# Changing a minibinder against acetoacetate decarboxylase

One lysine stands apart at this site on acetoacetate decarboxylase from Streptosporangiales: it sits on a strand, while the rest of the site is loops and helices. Facing it is a 94-residue minibinder. All structures here are modelled, and every effect on binding is predicted from them, not measured.

Target: MGEEARPALMLKVIPPKLLVPYLSGRRTFISGYVYRAQDCDHLATPADYVAALDLGFTGSELTPEVPELYILRWRAHDVDTYTVPYGPLMGGDWHDRPPFTGTGFTSSREHVIPQFHTMPMPIPAGAEIVHLTAAGARPFAVFDGLTWRPAG

Starting binder: MTDEQLYQNLIIFVFTIIHEYAPGITDDSQIVEIIRKRISNPEAKEEFKKVGRAFLAAPRSEEVDRFIARMAKYLPLDGPREFLERIIREVLKD

Co-folded model of the target and the binder:
């Protein structure tokens, strides 16, 4: 290949209940609601992410006041696993079923961010977990293809 | 939107709930209750019923079955299509 094509960097905010399953190797796949990191470059704090990605929906473990988030990041080498979630079952009344709006974008008025869904896929080698606080983002862990290793 | 796209959305809806909330899949009633909560909005409930009934009545297609298999790949299910149909039927009872 003569091009310098780069796979998109994707991100997913890890639901707090799933962090230990990821780190322990019990959860071996990525699935669900995901975003391109480039579309989230303007987000800095946990509150920014919760608000912009509408993660504070009814039943969510997350609120704008959470002190920290763990964010999964990886390169999207297999593009055929991703779709744009359209239609009534994917959205409906957005206040009842965030983060899906059924329109391919987030519901936040201040942050219109493209939304994607990924089919279950193996965690790729080089995937990262980033620890985000109000002070900023720090590398937390890197997936070597078999296990999560401390970053750094 | 095609029928296959509607069925794919239904499949995504159900299995994403499983991936996020019930990764062990040890009790159908837990999954059914989460779905009922998520479709409590009347418009969402009617759409689930409409698409669910159509899915159950439709002839099976290889494309839809492959999609189900991909969504269920990491779940400990012997028959993911049969599981999906069972969950849909239970939700439709209410």
């Amino acid at each position: 290949m003569g091009e310098e094509a780069r796979p998109a960097l994707m991100l997913k905010v890890i639901p707090p209940k799933l962090l230990v399953p990821y780190l322990s190797g019990r959860r071996t796949f990525i699935s669900g609601y995901v975003y391109r990191a480039q579309d989230c470059d303007h987000l800095a704090t946990p509150a920014d992410y919760v608000a912009a990605l509408d993660l504070g929906f009814t039943g969510s473990e997350l609120t704008p006041e959470v002190p920290e988030l763990y964010i999964l990041r990886w390169r999207a080498h297999d593009v055929d696993t991703y779709t744009v979630p359209y239609g009534p079952l994917m959205g409906g009344d957005w206040h009842d079923r965030p983060p899906f709006t059924g329109t391919g974008f987030t519901s936040s008025r201040e942050h219109v961010i493209p939304q994607f869904h990924t089919m279950p896929m193996p965690i790729p080698a080089g995937a990262e977990i980033v620890h985000l606080t109000a002070a900023g983002a720090r590398p937390f862990a890197v997936f070597d293809g078999l296990t999560w290793r401390p970053a750094g | 939107m095609t029928d296959e796209q509607l069925y794919q959305n239904l499949i995504i809806f159900v299995f994403t709930i499983i991936h996020e909330y019930a990764p062990g899949i040890t009790d159908d009633s837990q999954i059914v209750e989460i779905i009922r909560k998520r479709i409590s909005n009347p418009e969402a409930k009617e759409e689930f019923k409409k698409v669910g009934r159509a899915f159950l009545a439709a002839p099976r297609s290889e494309e839809v079955d492959r999609f189900i298999a991909r969504m269920a790949k990491y779940l400990p299910l012997d028959g993911p299509r049969e599981f999906l149909e069972r969950i849909i039927r239970e939700v439709l009872k209410d």

Each mutant changes the running best, initially the starting binder, and is compared with it.

## 1. F13->D and E20->Q

On binder helix 1, F13 grazes target L89, while E20 forms a salt bridge with target K12 and a backbone hydrogen bond to K17. Should we expect these changes to leave binding intact?

No, the prediction is far worse, and the mutant finds no reliable pose. Losing the charge that pairs with K12 could be responsible, as could putting an acid in place of a hydrophobic ring.

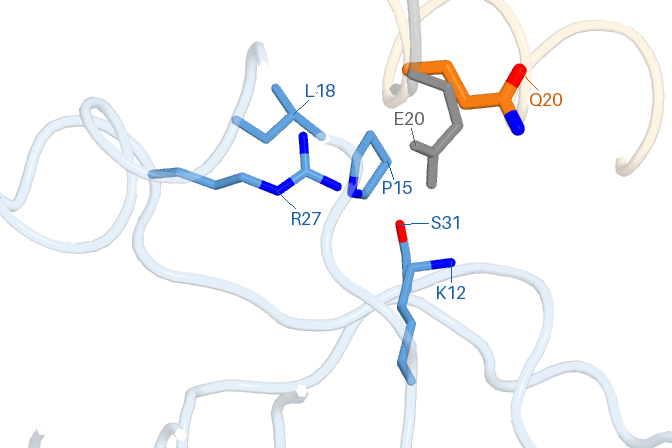
E20->Q laid onto the earlier pose near target K12, R27 and S31, with the old side chain gray, the new one orange and target residues blue. Dashes in these pictures mark polar contacts in a single prediction; some don't hold up in repeat predictions, and the text doesn't count them.

## 2. N41->D and R70->S

Binder loop residue N41 brushes target D93, and R70, on helix 4, rests against target M119. Does this pair of changes improve predicted binding?

No, it is roughly neutral. D41 brushes target R97, S70 only skims M119 and P120, and binder Y21 picks up target F57. The long arginine seems dispensable.

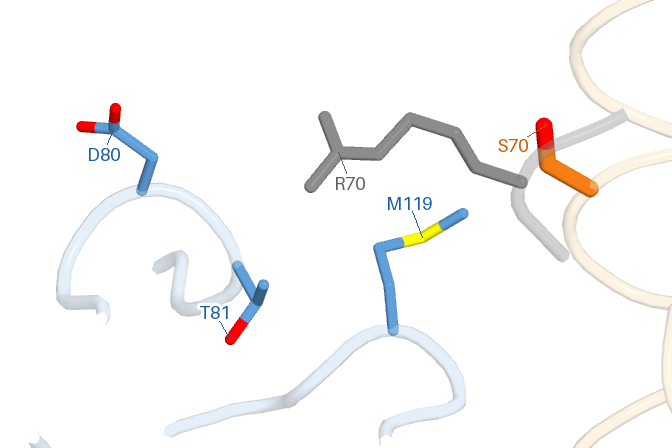
R70->S near target D80, T81 and M119.

## 3. N9->D

N9, on binder helix 1, hydrogen-bonds to the backbone of target Y86 and lies against M90. Should N9->D be avoided?

Not necessarily; it is predicted to be neutral. Aspartate lacks the amide's hydrogen-bond donor, and only a light touch on M90 remains. Binder Y21 gains target F57, while binder Y74 loses M121. The bond to Y86 appears optional.

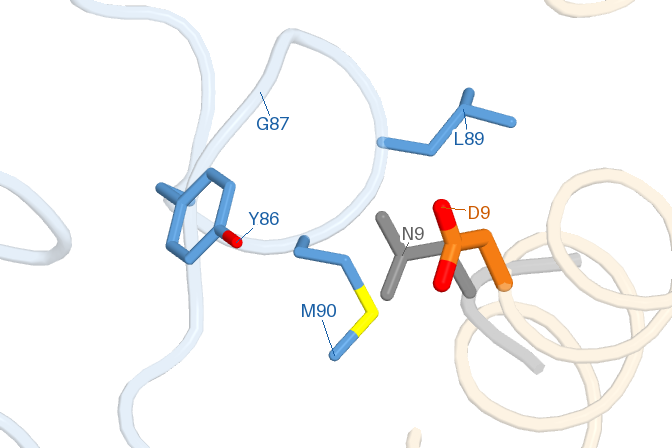
N9->D near target Y86, L89 and M90.

## 4. E20->G

Binder E20, which contacts target K12 and K17, now changes alone. Could you say whether glycine is favourable here?

No, it is predicted to be highly unfavourable, leaving no convincing pose. Glycine removes the salt bridge and also tends to loosen a helix, so either effect may contribute.

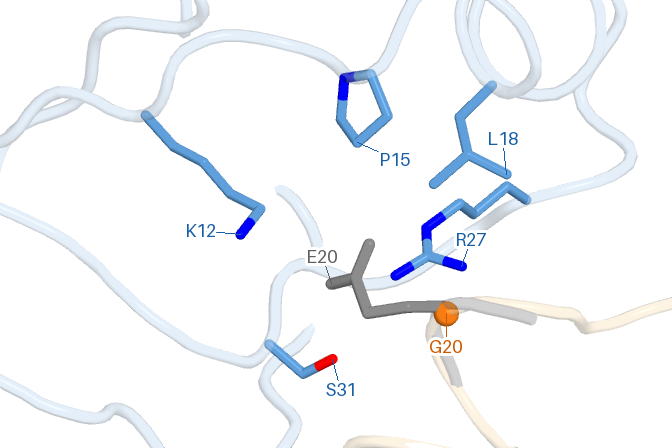
E20->G laid onto the earlier pose near target K12, R27 and S31.

## 5. L10->W and F67->I

Binder L10, on helix 1, sits against target L89, and F67, on helix 4, against target M119. Is predicted binding tighter or looser after these changes?

Neither, really. W10 makes no lasting target contact, but I67 still meets M119, suggesting that a smaller hydrophobic group can serve there. Binder E47 and Y74 lose target P88 and M121 respectively, while binder Y21 gains F57.

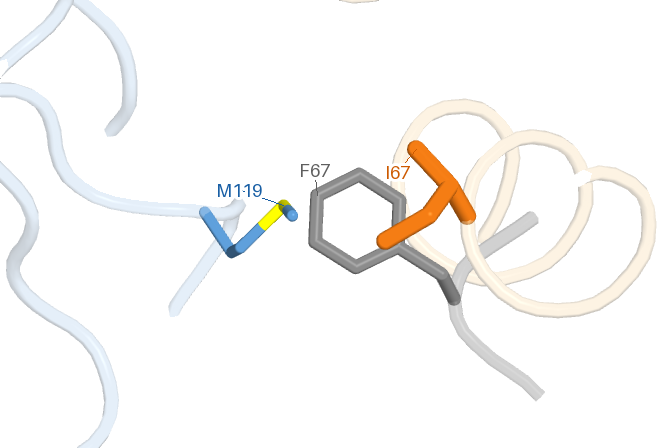
F67->I beside target M119.

## 6. Y74->L

Y74, in a binder loop, lies against target F29, P120, M121 and P122. What happens if we go with leucine?

Predicted binding gets much weaker. L74 keeps only F29, and binder H19 stops packing against target S31. New contacts elsewhere, including binder T16 with target F100, do not compensate. A broad aromatic ring probably spans the phenylalanine and prolines as leucine cannot.

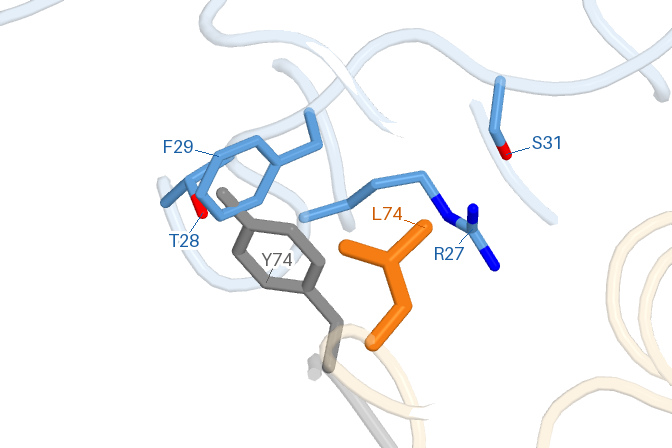
Y74->L near target R27, T28 and F29, with the old binder laid onto the new pose.

## 7. H19->N and R38->Q

On binder helix 1, H19 makes a backbone hydrogen bond to target R27, hydrogen-bonds to S31, and presses against F29, S31 and P120. R38, on binder helix 2, grazes target F57 and R97. Should we expect these changes to leave binding intact or alter it?

They alter it for the better in the prediction, and both enter the running best. N19 keeps R27 and F29, while binder E20 takes over hydrogen bonding to S31. Q38 bonds to the backbone of target T58, and binder Y21 gains target F57 and a backbone hydrogen bond to K17.

The smaller asparagine may make room for E20, and glutamine may relieve repulsion from target R97. Neither change is tested alone, so neither can claim the gain.

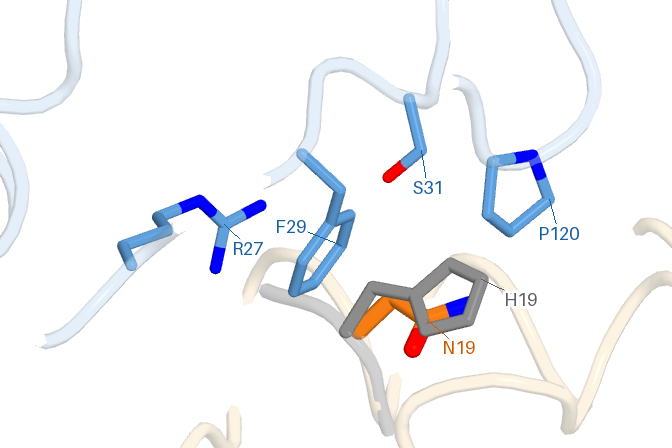
H19->N near target R27, F29, S31 and P120.

## 8. T16->K and Y74->T

T16, on binder helix 1, touches target Y33 and hydrogen-bonds to H117. Binder Y74 now lies against target F29 and P120. Do these changes improve predicted binding?

No, they make it far worse, with no trustworthy pose. Lysine may crowd the threonine's space, but losing the ring at 74 is already costly alone, so the part T16->K plays is unclear.

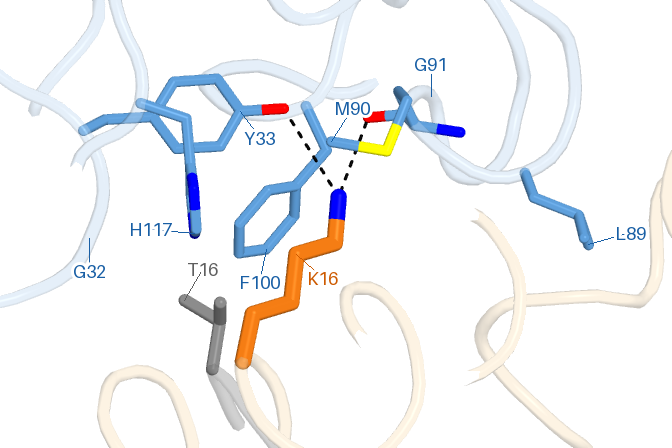
T16->K near target Y33, F100 and H117.

## 9. N9->Q

Binder N9 still bonds to the backbone of target Y86 and touches M90. Should the longer amide be avoided?

Not necessarily; the prediction is about the same. Q9 keeps both contacts and reaches target G87 and L89 too. Together with N9->D, this suggests a position that tolerates different polar side chains.

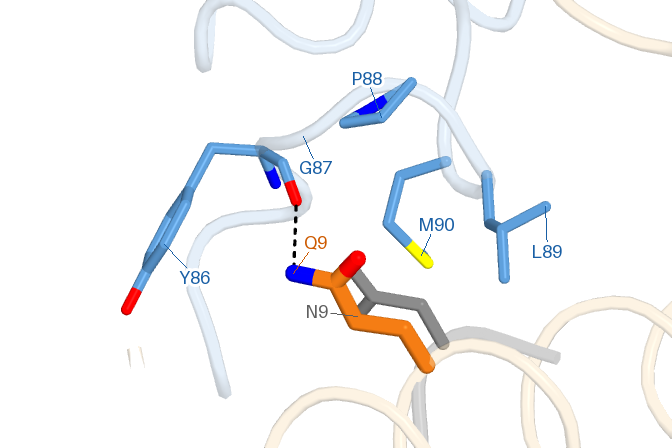
N9->Q beside target Y86, G87, L89 and M90.

## 10. E20->Q and F67->I

Binder E20 now forms salt bridges with target K12 and R27, hydrogen-bonds to S31 and touches G32. Binder F67 rests on target M119. Would you call these changes favourable?

No, they are predicted to be very unfavourable, and no dependable pose emerges. F67->I is tolerated in mutant 5, so suspicion falls on E20->Q. Glutamine has nearly the shape of glutamate, which points to the negative charge as what matters.

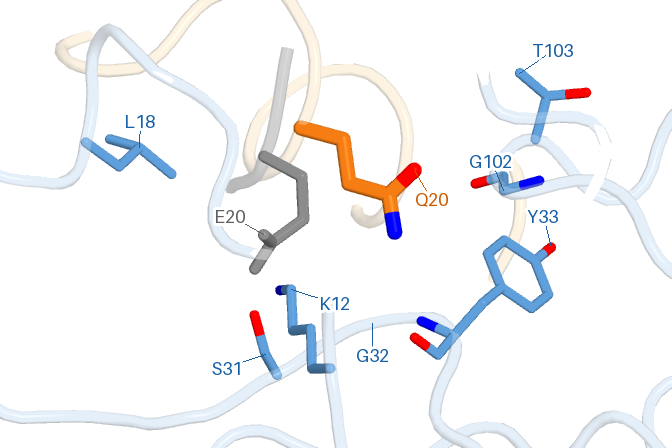
E20->Q laid onto the earlier pose near target K12, S31 and G32.

## 11. Q5->E

Q5, early in binder helix 1, has no persistent target contact. Is predicted binding tighter or looser with glutamate?

Neither. E5 also makes no lasting contact, so its charge presumably has no partner. Binder Y21 gains target F100, without evident benefit.

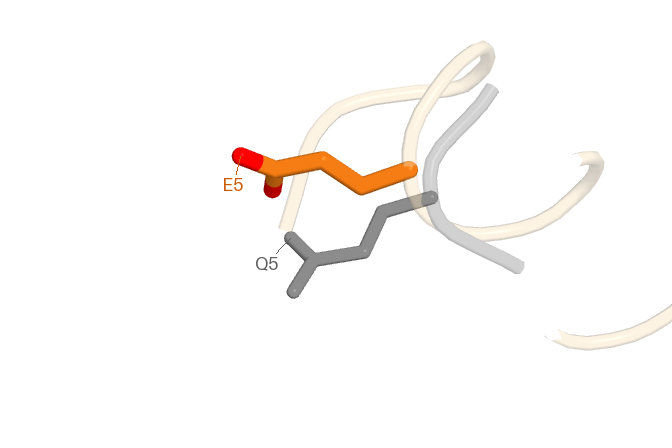
Q5->E, with no target residue close enough to be drawn.

## 12. E47->G

E47, on binder helix 3, leans against target P88 and L89. What happens if we go with glycine?

Predicted binding is roughly unchanged. G47 only skims L89, binder N9 picks up that leucine, and binder Y21 loses its backbone bond to target K17. Unlike E20, this glutamate has no salt bridge to the target, which may explain why it is expendable.

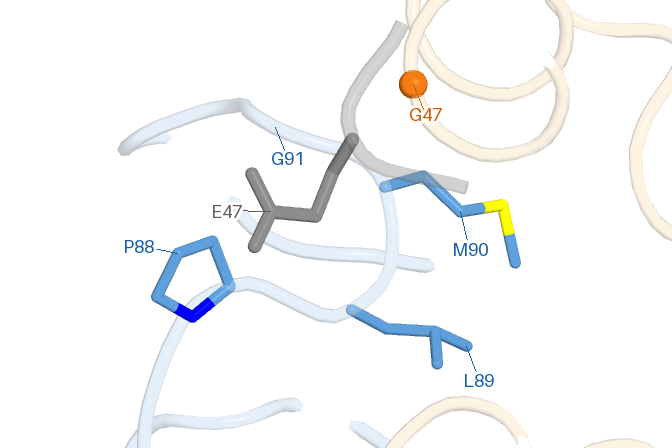
E47->G near target P88, L89 and M90.

## 13. Y74->R

Binder Y74 contacts target F29 and P120. Should we expect arginine to leave binding intact?

No, the predicted loss is large. R74 keeps F29 but loses P120, and binder T16 gains target F100, much as with leucine. Neither a long charged chain nor a branched hydrophobic one seems to replace the ring against proline.

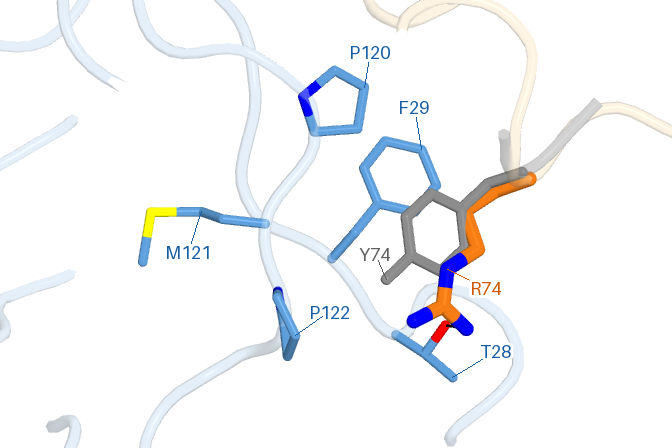
Y74->R near target F29, P120, M121 and P122.

## 14. P23->A

P23, in the binder loop after helix 1, touches target L18. Does alanine improve predicted binding?

Yes, and it joins the running best. A23 sits against target K17 instead, and binder M1 regains its starting contact with target Y86. Removing proline's constraint may let the loop settle better, though the contacts alone do not explain the gain.

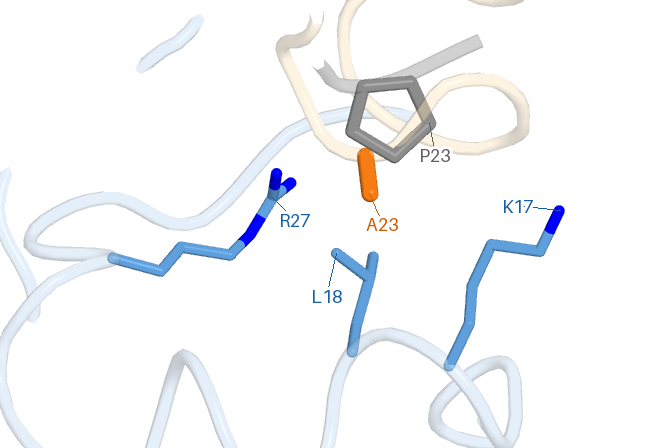
P23->A near target K17, L18 and R27.

## 15. Q5->E

With A23 in place, binder Q5 still has no regular partner on the target. Should glutamate be avoided now?

Not necessarily; it is again predicted to be neutral. E5 finds no partner either, consistent with a position outside the interface.

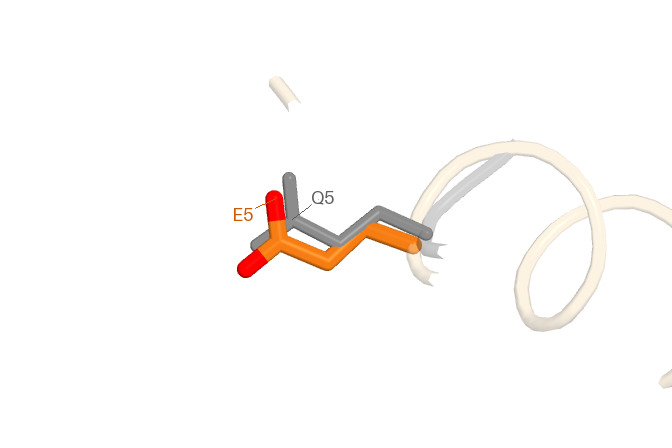
Q5->E, with no target residue near enough to show.

## 16. F48->W

F48, on binder helix 3, nestles against target L89. Could you say whether tryptophan is favourable?

It is predicted to be neither favourable nor harmful. W48 keeps L89, binder E47 gains a hydrogen bond to target W94, and binder E20 packs against target S31. The smaller ring apparently covers the leucine well enough.

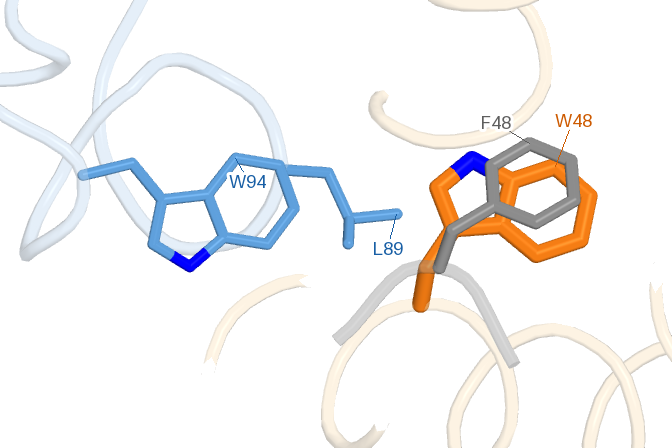
F48->W beside target L89 and W94.

## What this target wants

The best design overall is mutant 14, carrying H19->N, R38->Q and P23->A. It has a confidently modelled interface and is predicted to bind better than the start.

Final binder: MTDEQLYQNLIIFVFTIINEYAAGITDDSQIVEIIRKQISNPEAKEEFKKVGRAFLAAPRSEEVDRFIARMAKYLPLDGPREFLERIIREVLKD

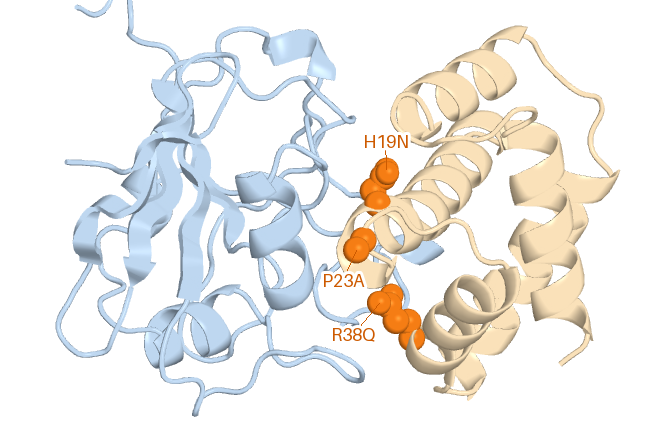
The final complex, with the target pale blue, the binder pale orange and side chains that differ from the start as orange spheres.

The predictions most strongly favor keeping two binder residues: negatively charged E20, which meets target K12, R27 and S31, and aromatic Y74, which lies against target F29 and P120. They also favor alanine at binder position 23, and the neutral amides N19 and Q38 as a pair, although Q38's bond to target T58 is not among the final contacts.

Around these, binder L10, F48 and V51 cover target L89, binder I12 meets M90 and H117, and binder F67 and M71 cover M119. Hydrophobic side chains suit these patches, and added bulk at 10 or 48 brings no predicted gain. Binder positions 5, 9, 41, 47 and 70 tolerate the changes tried.

The predictions argue against removing the charge at binder position 20 or the ring at 74. F13->D and T16->K also call for caution, though each appears only beside another suspect change.